# Nanobody mutations against nucleoid-associated protein DDW98_15975

The target was the nucleoid-associated protein DDW98_15975, from Gammaproteobacteria.

Target sequence: MNSMAGPFDKLFEQARRLGDDMQRAAHDLANLEVTGEAGAGLIQVKLNGRREVNEVRIDPQLLRDQALLEDLLAGAMNDALRKLEKALGQKVTGMAGGFKMPGGFPGA

Starting nanobody (both chains numbered sequentially): QVQLVESGGGLVQAGGTLKLSCAASGSISSLLSMAWYRQAPGKQRELVASITSGGRINYADSVKGRFTISKDNAENTLYLRMNSLKPEDTAVYYCKAVLLREEKLLGYWGQGTQVTVSS

Predicted starting complex, target first:
């Protein structure tokens, strides 16, 4: 009965270690939080790295004007998404240290 | 219309204190919010602190505990007291006012005041 030990064991262990690192990175992303705002702070939206909304704060004065509330909420959400994209890009770059392509692509 | 005039900027050593003022004049009867933003060279303008007409206050994480925003409604003047200043606080600081007029949101900016913190 032939064992597949040796080279496949090392490849499997490397894959397992990569999986553990990605799980840890995913947990770290869930703890990442950004705050989008609109109207000089009239609306604030907090998003985490998993794209979940953690909090919405709306100044009560906006409750009297549905159209204004909707416009500012969209603005705050888009601001939060832009900040999240920037924060995720920086976080993924740190993680990519383990995923760099050996030999690289030709470039500058 | 609305005019915002910032003052109080200047050069200060690290650890120092500055107090910025933003005097608002003109048609401000429907003011919803006022805020301080800052822009360092090569960076995007960022919110530093805000206060709504309902009294809700927010600070950027980088300035919490060091900066205090306040507003004098009688004089229509927004303040930012900046304590424990650091070189990374160096920026042009802008006052912004947001008001509602004829069901439209109108935003006004001041000209900015330079804050430079030397190490």
């Amino acid at each position: 009965m032939n064992s597949m030990a040796g080279p496949f064991d090392k490849l499997f262990e490397q894959a397992r270690r990569l999986g553990d690192d990605m799980q840890r990175a995913a947990h770290d992303l869930a703890n990442l939080e950004v705050t989008g705002e609109a109207g000089a702070g009239l609306i604030q939206v907090k998003l985490n790295g998993r794209r979940e909304v953690n909090e919405v704060r709306i100044d009560p004065q906006l409750l009297r004007d549905q159209a204004l509330l909707e416009d500012l909420l969209a603005g705050a959400m888009n601001d939060a998404l832009r900040k999240l994209e920037k924060a995720l890009g920086q976080k993924v770059t740190g993680m990519a240290g383990g995923f760099k392509m050996p030999g690289g692509f030709p470039g500058a | 219309q609305v005019q915002l005039v910032e003052s109080g900027g200047g050069l200060v050593q690290a650890g120092g204190t500055l107090k910025l003022s933003c005097a608002a004049s003109g048609s401000i009867s429907s003011l919803l919010s006022m805020a301080w933003y800052r822009q360092a060279p090569g960076k995007q303008r960022e919110l530093v602190a805000s206060i709504t007409s309902g009294g809700r206050i927010n600070y950027a994480d980088s300035v919490k505990g060091r900066f205090t925003i306040s507003k004098d409604n009688a004089e229509n003047t927004l303040y930012l007291r900046m304590n424990s200043l650091k070189p990374e606080d160096t920026a042009v600081y802008y006052c912004k006012a947001v008001l509602l007029r004829e069901e439209k949101l109108l935003g006004y900016w001041g000209q900015g005041t330079q804050v430079t913190v030397s190490s």

All structures and effects described here came from computation rather than measurement, and remain unverified predictions.

## Design 1: V98L, L100S, L105F

Together, the CDR3 mutations V98L, L100S and L105F were expected to reduce affinity. In the starting nanobody, V98 lay against target G39, L100 against target L68, and L105 against both L68 and L72. The mutant could not be placed reliably on the target. Serine gave up a hydrophobic side chain, while the other mutations added bulk, so either lost packing or crowding might have been responsible. The starting sequence remained the baseline.

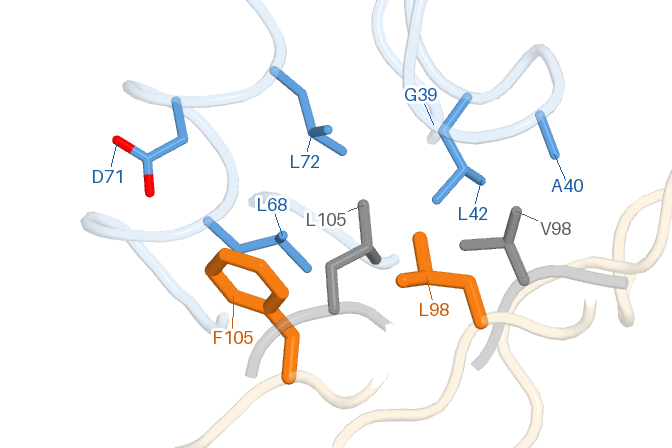
Binder mutations L105F and V98L near target G39, L68 and L72, with old side chains in gray, new ones in orange and target residues in blue. Each close-up shows one of several predicted models, with close polar atoms joined by dashes; the discussion ignores those that don't recur across predictions.

## Design 2: L32M

L32M, in CDR1, was expected to enhance affinity. The leucine had rested on L42, in a target strand. Methionine kept that contact and also reached the target's helical residues Q61 and L68, while its backbone formed a hydrogen bond with Q61. A longer, unbranched side chain probably bridged these surfaces more easily while staying hydrophobic. M32 entered the baseline.

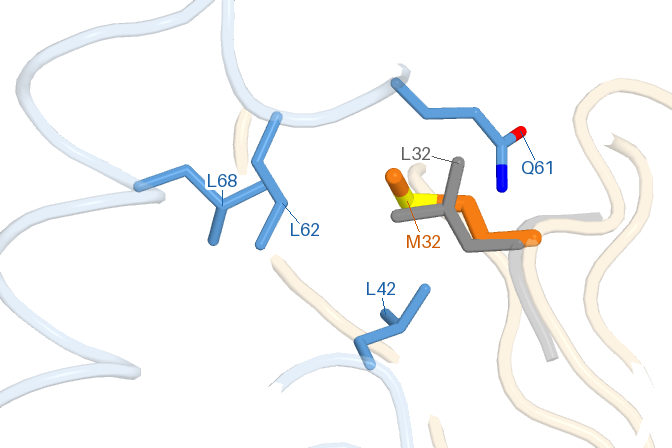
L32M beside target L42, Q61 and L68.

## Design 3: M32H

A large reduction in affinity was expected from M32H, at the same CDR1 position. Methionine had spanned target L42, Q61 and L68, whereas histidine yielded no dependable model of the complex. A rigid, polar ring probably suited the space between the target's leucines less well than either aliphatic side chain had. The baseline kept M32.

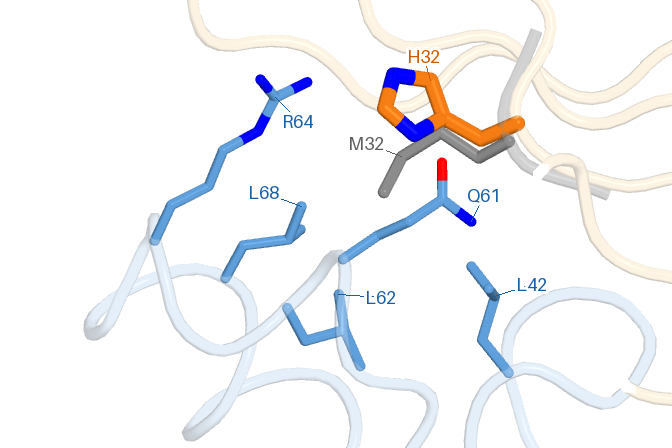
M32H laid onto the earlier design's pose, near target L42, Q61 and L68.

## Design 4: S33A, S50F, T52A, L105F

Combining S33A in CDR1, S50F and T52A in CDR2, and L105F in CDR3 was expected to reduce affinity sharply. In the baseline, S33 hydrogen-bonded to the backbone of target A40, and T52 to target D59. Alanine could supply neither side-chain bond. The phenylalanines added bulk where S50 had grazed the target loop at A40 and G41, and where L105 had met target L68 and L72. The mutant's position was uncertain, and no single mutation could be blamed. None was kept.

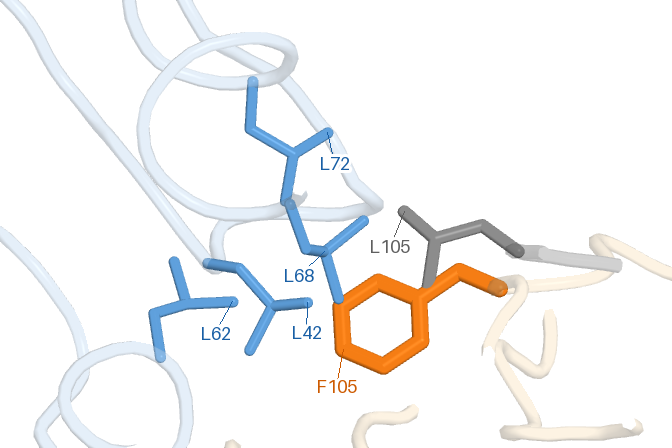
L105F laid onto the earlier design's pose, near target L42, L68 and L72.

## Design 5: S33L, A35D, G54R, V98T

S33L, A35D, G54R and V98T, spread over all three CDRs, were jointly expected to reduce affinity. Binder S33, A35 and V98 had surrounded the target loop at G39 and A40, while G54 lay just within reach of target Q61. No convincing binding arrangement emerged for the mutant. Losing the serine hydroxyl and placing a charge beside the methyl group of A40 were plausible costs, though neither was isolated. The baseline stood.

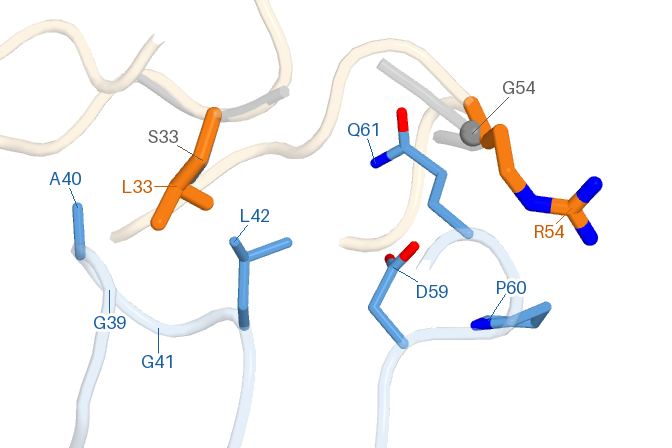
S33L and G54R laid onto the earlier design's pose, near target A40, L42, D59 and Q61.

## Design 6: L31N

With L31N alone, in CDR1, affinity was expected to fall steeply. The leucine had only brushed target Q61, yet the asparagine variant had no well-defined place on the target. So marginal a contact did not explain the result. A hydrophobic residue here may have helped shape the loop carrying binder M32 and S33. L31 stayed in the baseline.

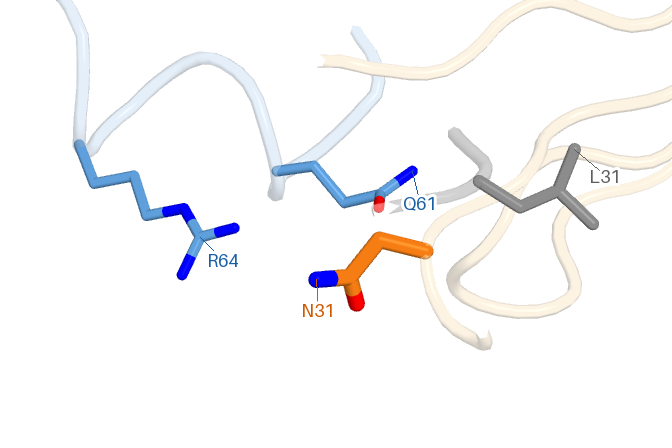
L31N laid onto the earlier design's pose, near target Q61 and R64.

## Design 7: S50R

The CDR2 mutation S50R was expected to reduce affinity. Serine had made only glancing contact with target A40 and G41, and the arginine variant could not be positioned with any certainty. Light contact need not mean spare room: the target loop may have come too close to accommodate a long, charged side chain. The mutation was dropped.

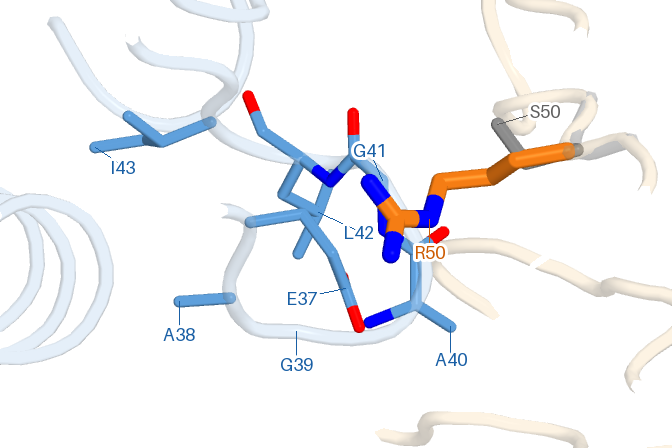
S50R laid onto the earlier design's pose, near target E37, A40 and G41.

## Design 8: S33W, S50I, T52H, L105V

Affinity was expected to drop greatly when S33W, S50I, T52H and L105V were combined. The first three enlarged small CDR1 and CDR2 residues facing target A40, G41, L42 and D59, replacing the hydroxyls that had bonded to A40 and D59. Valine shortened the CDR3 side chain that had reached target L68 and L72. The model offered no trustworthy complex, so crowding around the target loop was only a plausible explanation. The baseline was unchanged.

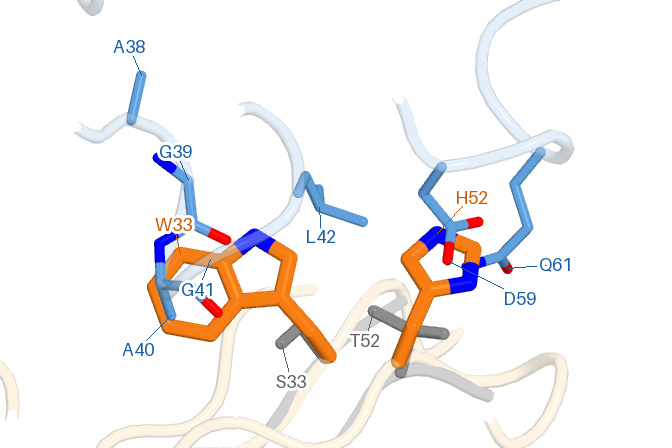
S33W and T52H laid onto the earlier design's pose, near target A40, L42 and D59.

## Design 9: T52H

On its own, T52H in CDR2 was expected to reduce affinity. Threonine had both nestled against target L42 and hydrogen-bonded to target D59, and with histidine the binding mode became uncertain. Although histidine can also donate a hydrogen bond, its larger ring probably could not reproduce the compact pairing of a methyl and a hydroxyl. T52 was retained.

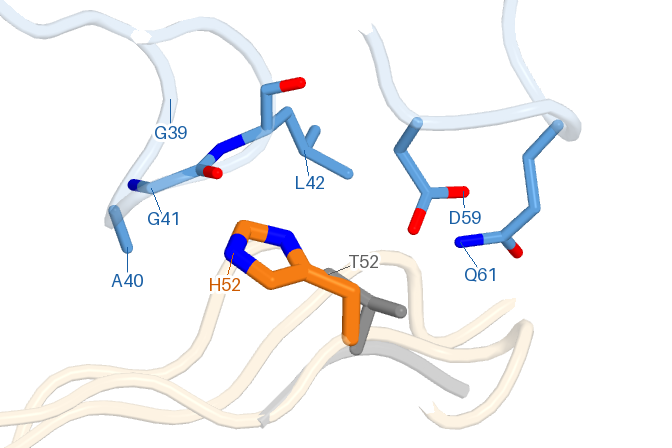
T52H laid onto the earlier design's pose, near target L42 and D59.

## Design 10: G54S, N58Y, E103S

G54S and N58Y in CDR2, with E103S in CDR3, were expected to enhance affinity greatly. Where glycine had merely skimmed target Q61, S54 formed a hydrogen bond with target D59. N58 had contacted target Q44, but Y58 stretched across T35, E37 and Q44 on the target's strands and hydrogen-bonded to its helical K83. Tyrosine seemed well suited, offering a broad ring tipped with a polar group.

E103 had lacked a stable contact, and S103 came only lightly against target D65, although removing a negative charge near that aspartate may have helped. Elsewhere, binder R56 gained contact with target P60 and binder L105 with target L42, while binder S53 lost its hydrogen bond to Q61. The contributions could not be separated, and all three mutations joined the baseline.

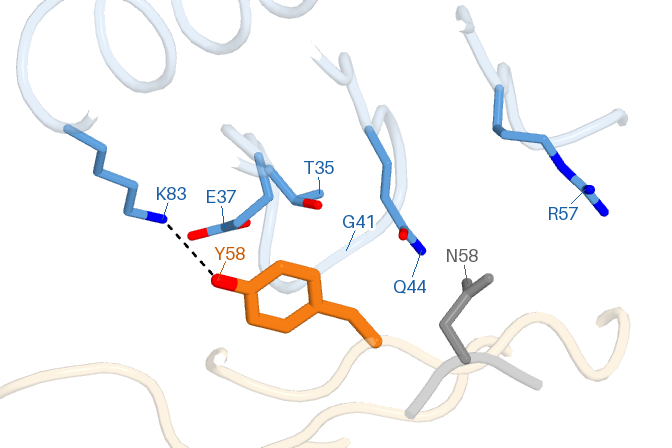
N58Y beside target T35, E37, Q44 and K83.

## Design 11: S53G

Enhanced affinity was expected from S53G, in CDR2. Serine and glycine alike made only faint contact with target Q61, so the local contacts did not explain the gain. Glycine permits backbone angles that other residues disfavor and may have let the loop settle more comfortably. Farther away, binder V98 regained contact with target G39. G53 was carried forward.

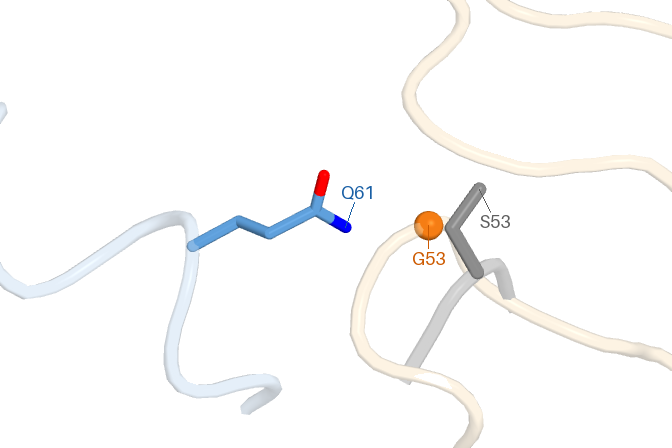
S53G beside target Q61.

## Design 12: M34F, S54P, R56Y

M34F in CDR1, together with S54P and R56Y in CDR2, was expected to reduce affinity substantially. M34 had scarcely met target A40, but S54 had hydrogen-bonded to target D59. R56, despite lying near the like-charged target R57, had bonded to the backbone of target I58 and leaned on P60. The mutant had no reliable bound position. Proline removed a hydroxyl and may have distorted CDR2, though either new aromatic ring could also have contributed. All three were discarded.

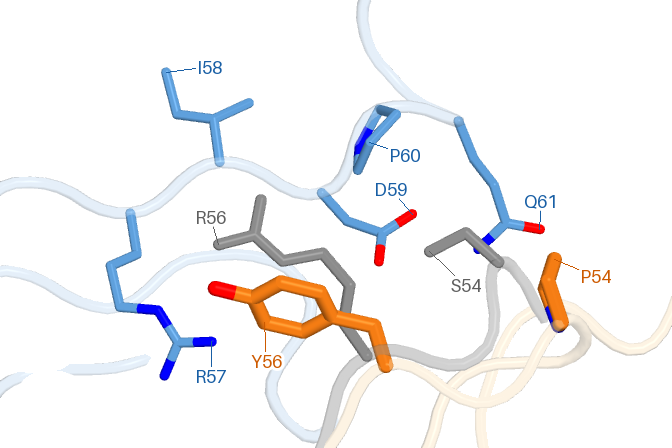
R56Y and S54P laid onto the earlier design's pose, near target R57, I58, D59 and P60.

## Design 13: S33A

By itself, S33A in CDR1 was expected to reduce affinity. Serine had hydrogen-bonded to the backbone of target A40 and fitted against A40 and L42, whereas alanine only grazed G39 and A40. This suggested that the hydroxyl helped seat CDR1 on the target loop.

Other contacts shifted too. Binder S50 gained a hydrogen bond to the A40 backbone, S103 bonded to target D65, and Y58 picked up contact with target E37. Meanwhile, binder A35 lost its packing with A40, and framework Y37 lost its packing and hydrogen bond with E37. The baseline kept S33.

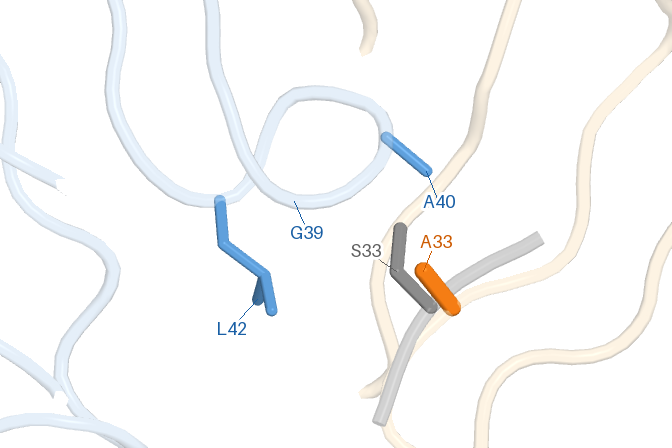
S33A beside target G39, A40 and L42.

## Design 14: R56M

R56M, in CDR2, was expected to leave affinity about the same. Arginine had bonded to the target's I58 backbone and touched P60, at the price of sitting near target R57. Methionine removed that like-charge pairing and lay along target L42, Q44, R57, I58 and D59, while binder I57 gained a backbone hydrogen bond to Q44.

As in design 13, binder S50 and Y58 gained contacts with target A40 and E37 as binder A35 and Y37 lost theirs. The gains and losses apparently balanced, and the baseline stayed as it was.

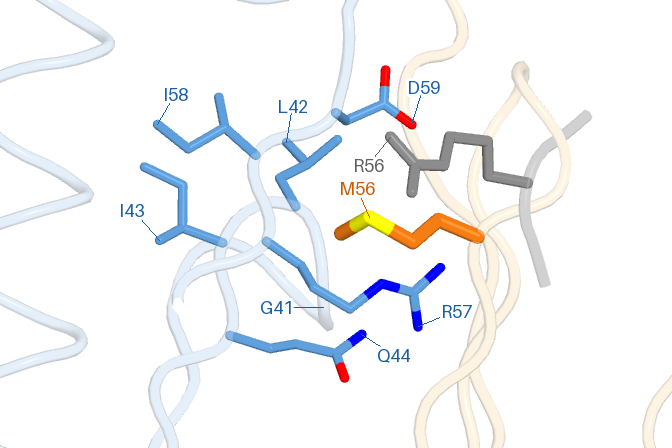
R56M beside target L42, Q44, R57, I58 and D59.

## Design 15: L31F, R56M, S103H, L106V

The combination of L31F in CDR1, R56M in CDR2, and S103H and L106V in CDR3 was expected to enhance affinity. S103 had held no lasting contact in the baseline, but H103 rested against D65, in a target loop, and hydrogen-bonded to it. M56 again traded arginine's contacts for packing along target Q44, R57, I58 and D59, with the same shifts at binder A35, Y37, S50, I57 and Y58. F31, like leucine, only brushed target Q61, and neither residue at binder position 106 engaged the target steadily.

Because R56M alone had been neutral, the gain probably depended on at least one other mutation. H103 was a plausible contributor but was never tested alone. All four entered the baseline.

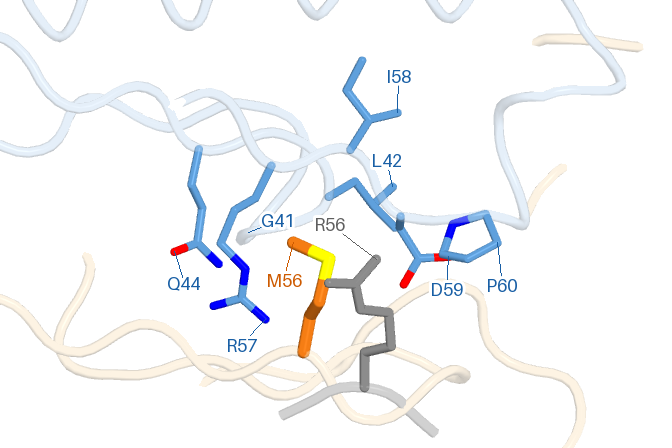
R56M beside target Q44, R57, I58 and D59.

## Design 16: M32Y, A35V, S54N, Y58R

M32Y and A35V in CDR1, with S54N and Y58R in CDR2, were expected to reduce affinity severely. The nanobody adopted a different pose. Y32 touched target G39, L42 and L68 but lost methionine's contacts with Q61, and V35 lacked even alanine's slight contact with target A40. N54 bonded to target D71 in place of D59. R58 left tyrosine's site on target T35, E37, Q44 and K83 to lie against Q66 and A67 and form a salt bridge with E70. These new interactions apparently did not make up for the lost ones, and the mutations were not kept.

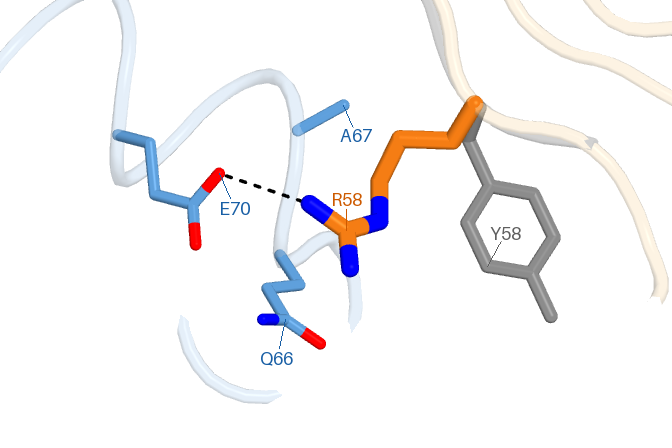
Y58R near target Q66, A67 and E70, with the old binder laid onto the new pose.

## The final design

Design 15 was the best overall, with a confidently modelled interface and an affinity expected to be far higher than at the start. It carried L31F, L32M, S53G, G54S, R56M, N58Y, E103H and L106V.

Final sequence: QVQLVESGGGLVQAGGTLKLSCAASGSISSFMSMAWYRQAPGKQRELVASITGSGMIYYADSVKGRFTISKDNAENTLYLRMNSLKPEDTAVYYCKAVLLREHKLVGYWGQGTQVTVSS

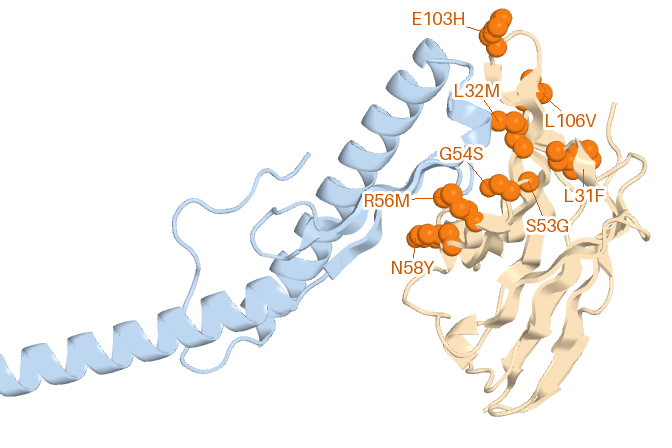
The final complex, with the target in pale blue, the binder in pale orange and side chains that differ from the start as orange spheres.

## What this target wants from a binder

The predictions favored small hydroxyl-bearing residues at the center of the interface: binder S33 and S50 bonding to the backbone of target A40, and T52 and S54 to target D59. Around them, they favored a flexible hydrophobic M32 against target L42 and Q61, and glycine at binder position 53. The best designs had Y58 covering the target's strands and reaching K83, and kept L105 against target L42, L68 and L72. Framework L47 against target E37 and the I57 backbone bond to Q44 completed this surface.

Binder position 56 accepted arginine or methionine about equally. Histidine at 103, facing target D65, and a hydrophobic residue at 31 were part of the best predicted combination.

The single mutations argued against histidine at binder positions 32 and 52, asparagine at 31, arginine at 50 and loss of the hydroxyl at 33. Proline at 54, phenylalanine or valine at 105 and arginine at 58 appeared only in unfavorable combinations, so the case against each was weaker. Overall, the predictions favored keeping the residues facing the target's G39–G41 loop small and extending contacts around them.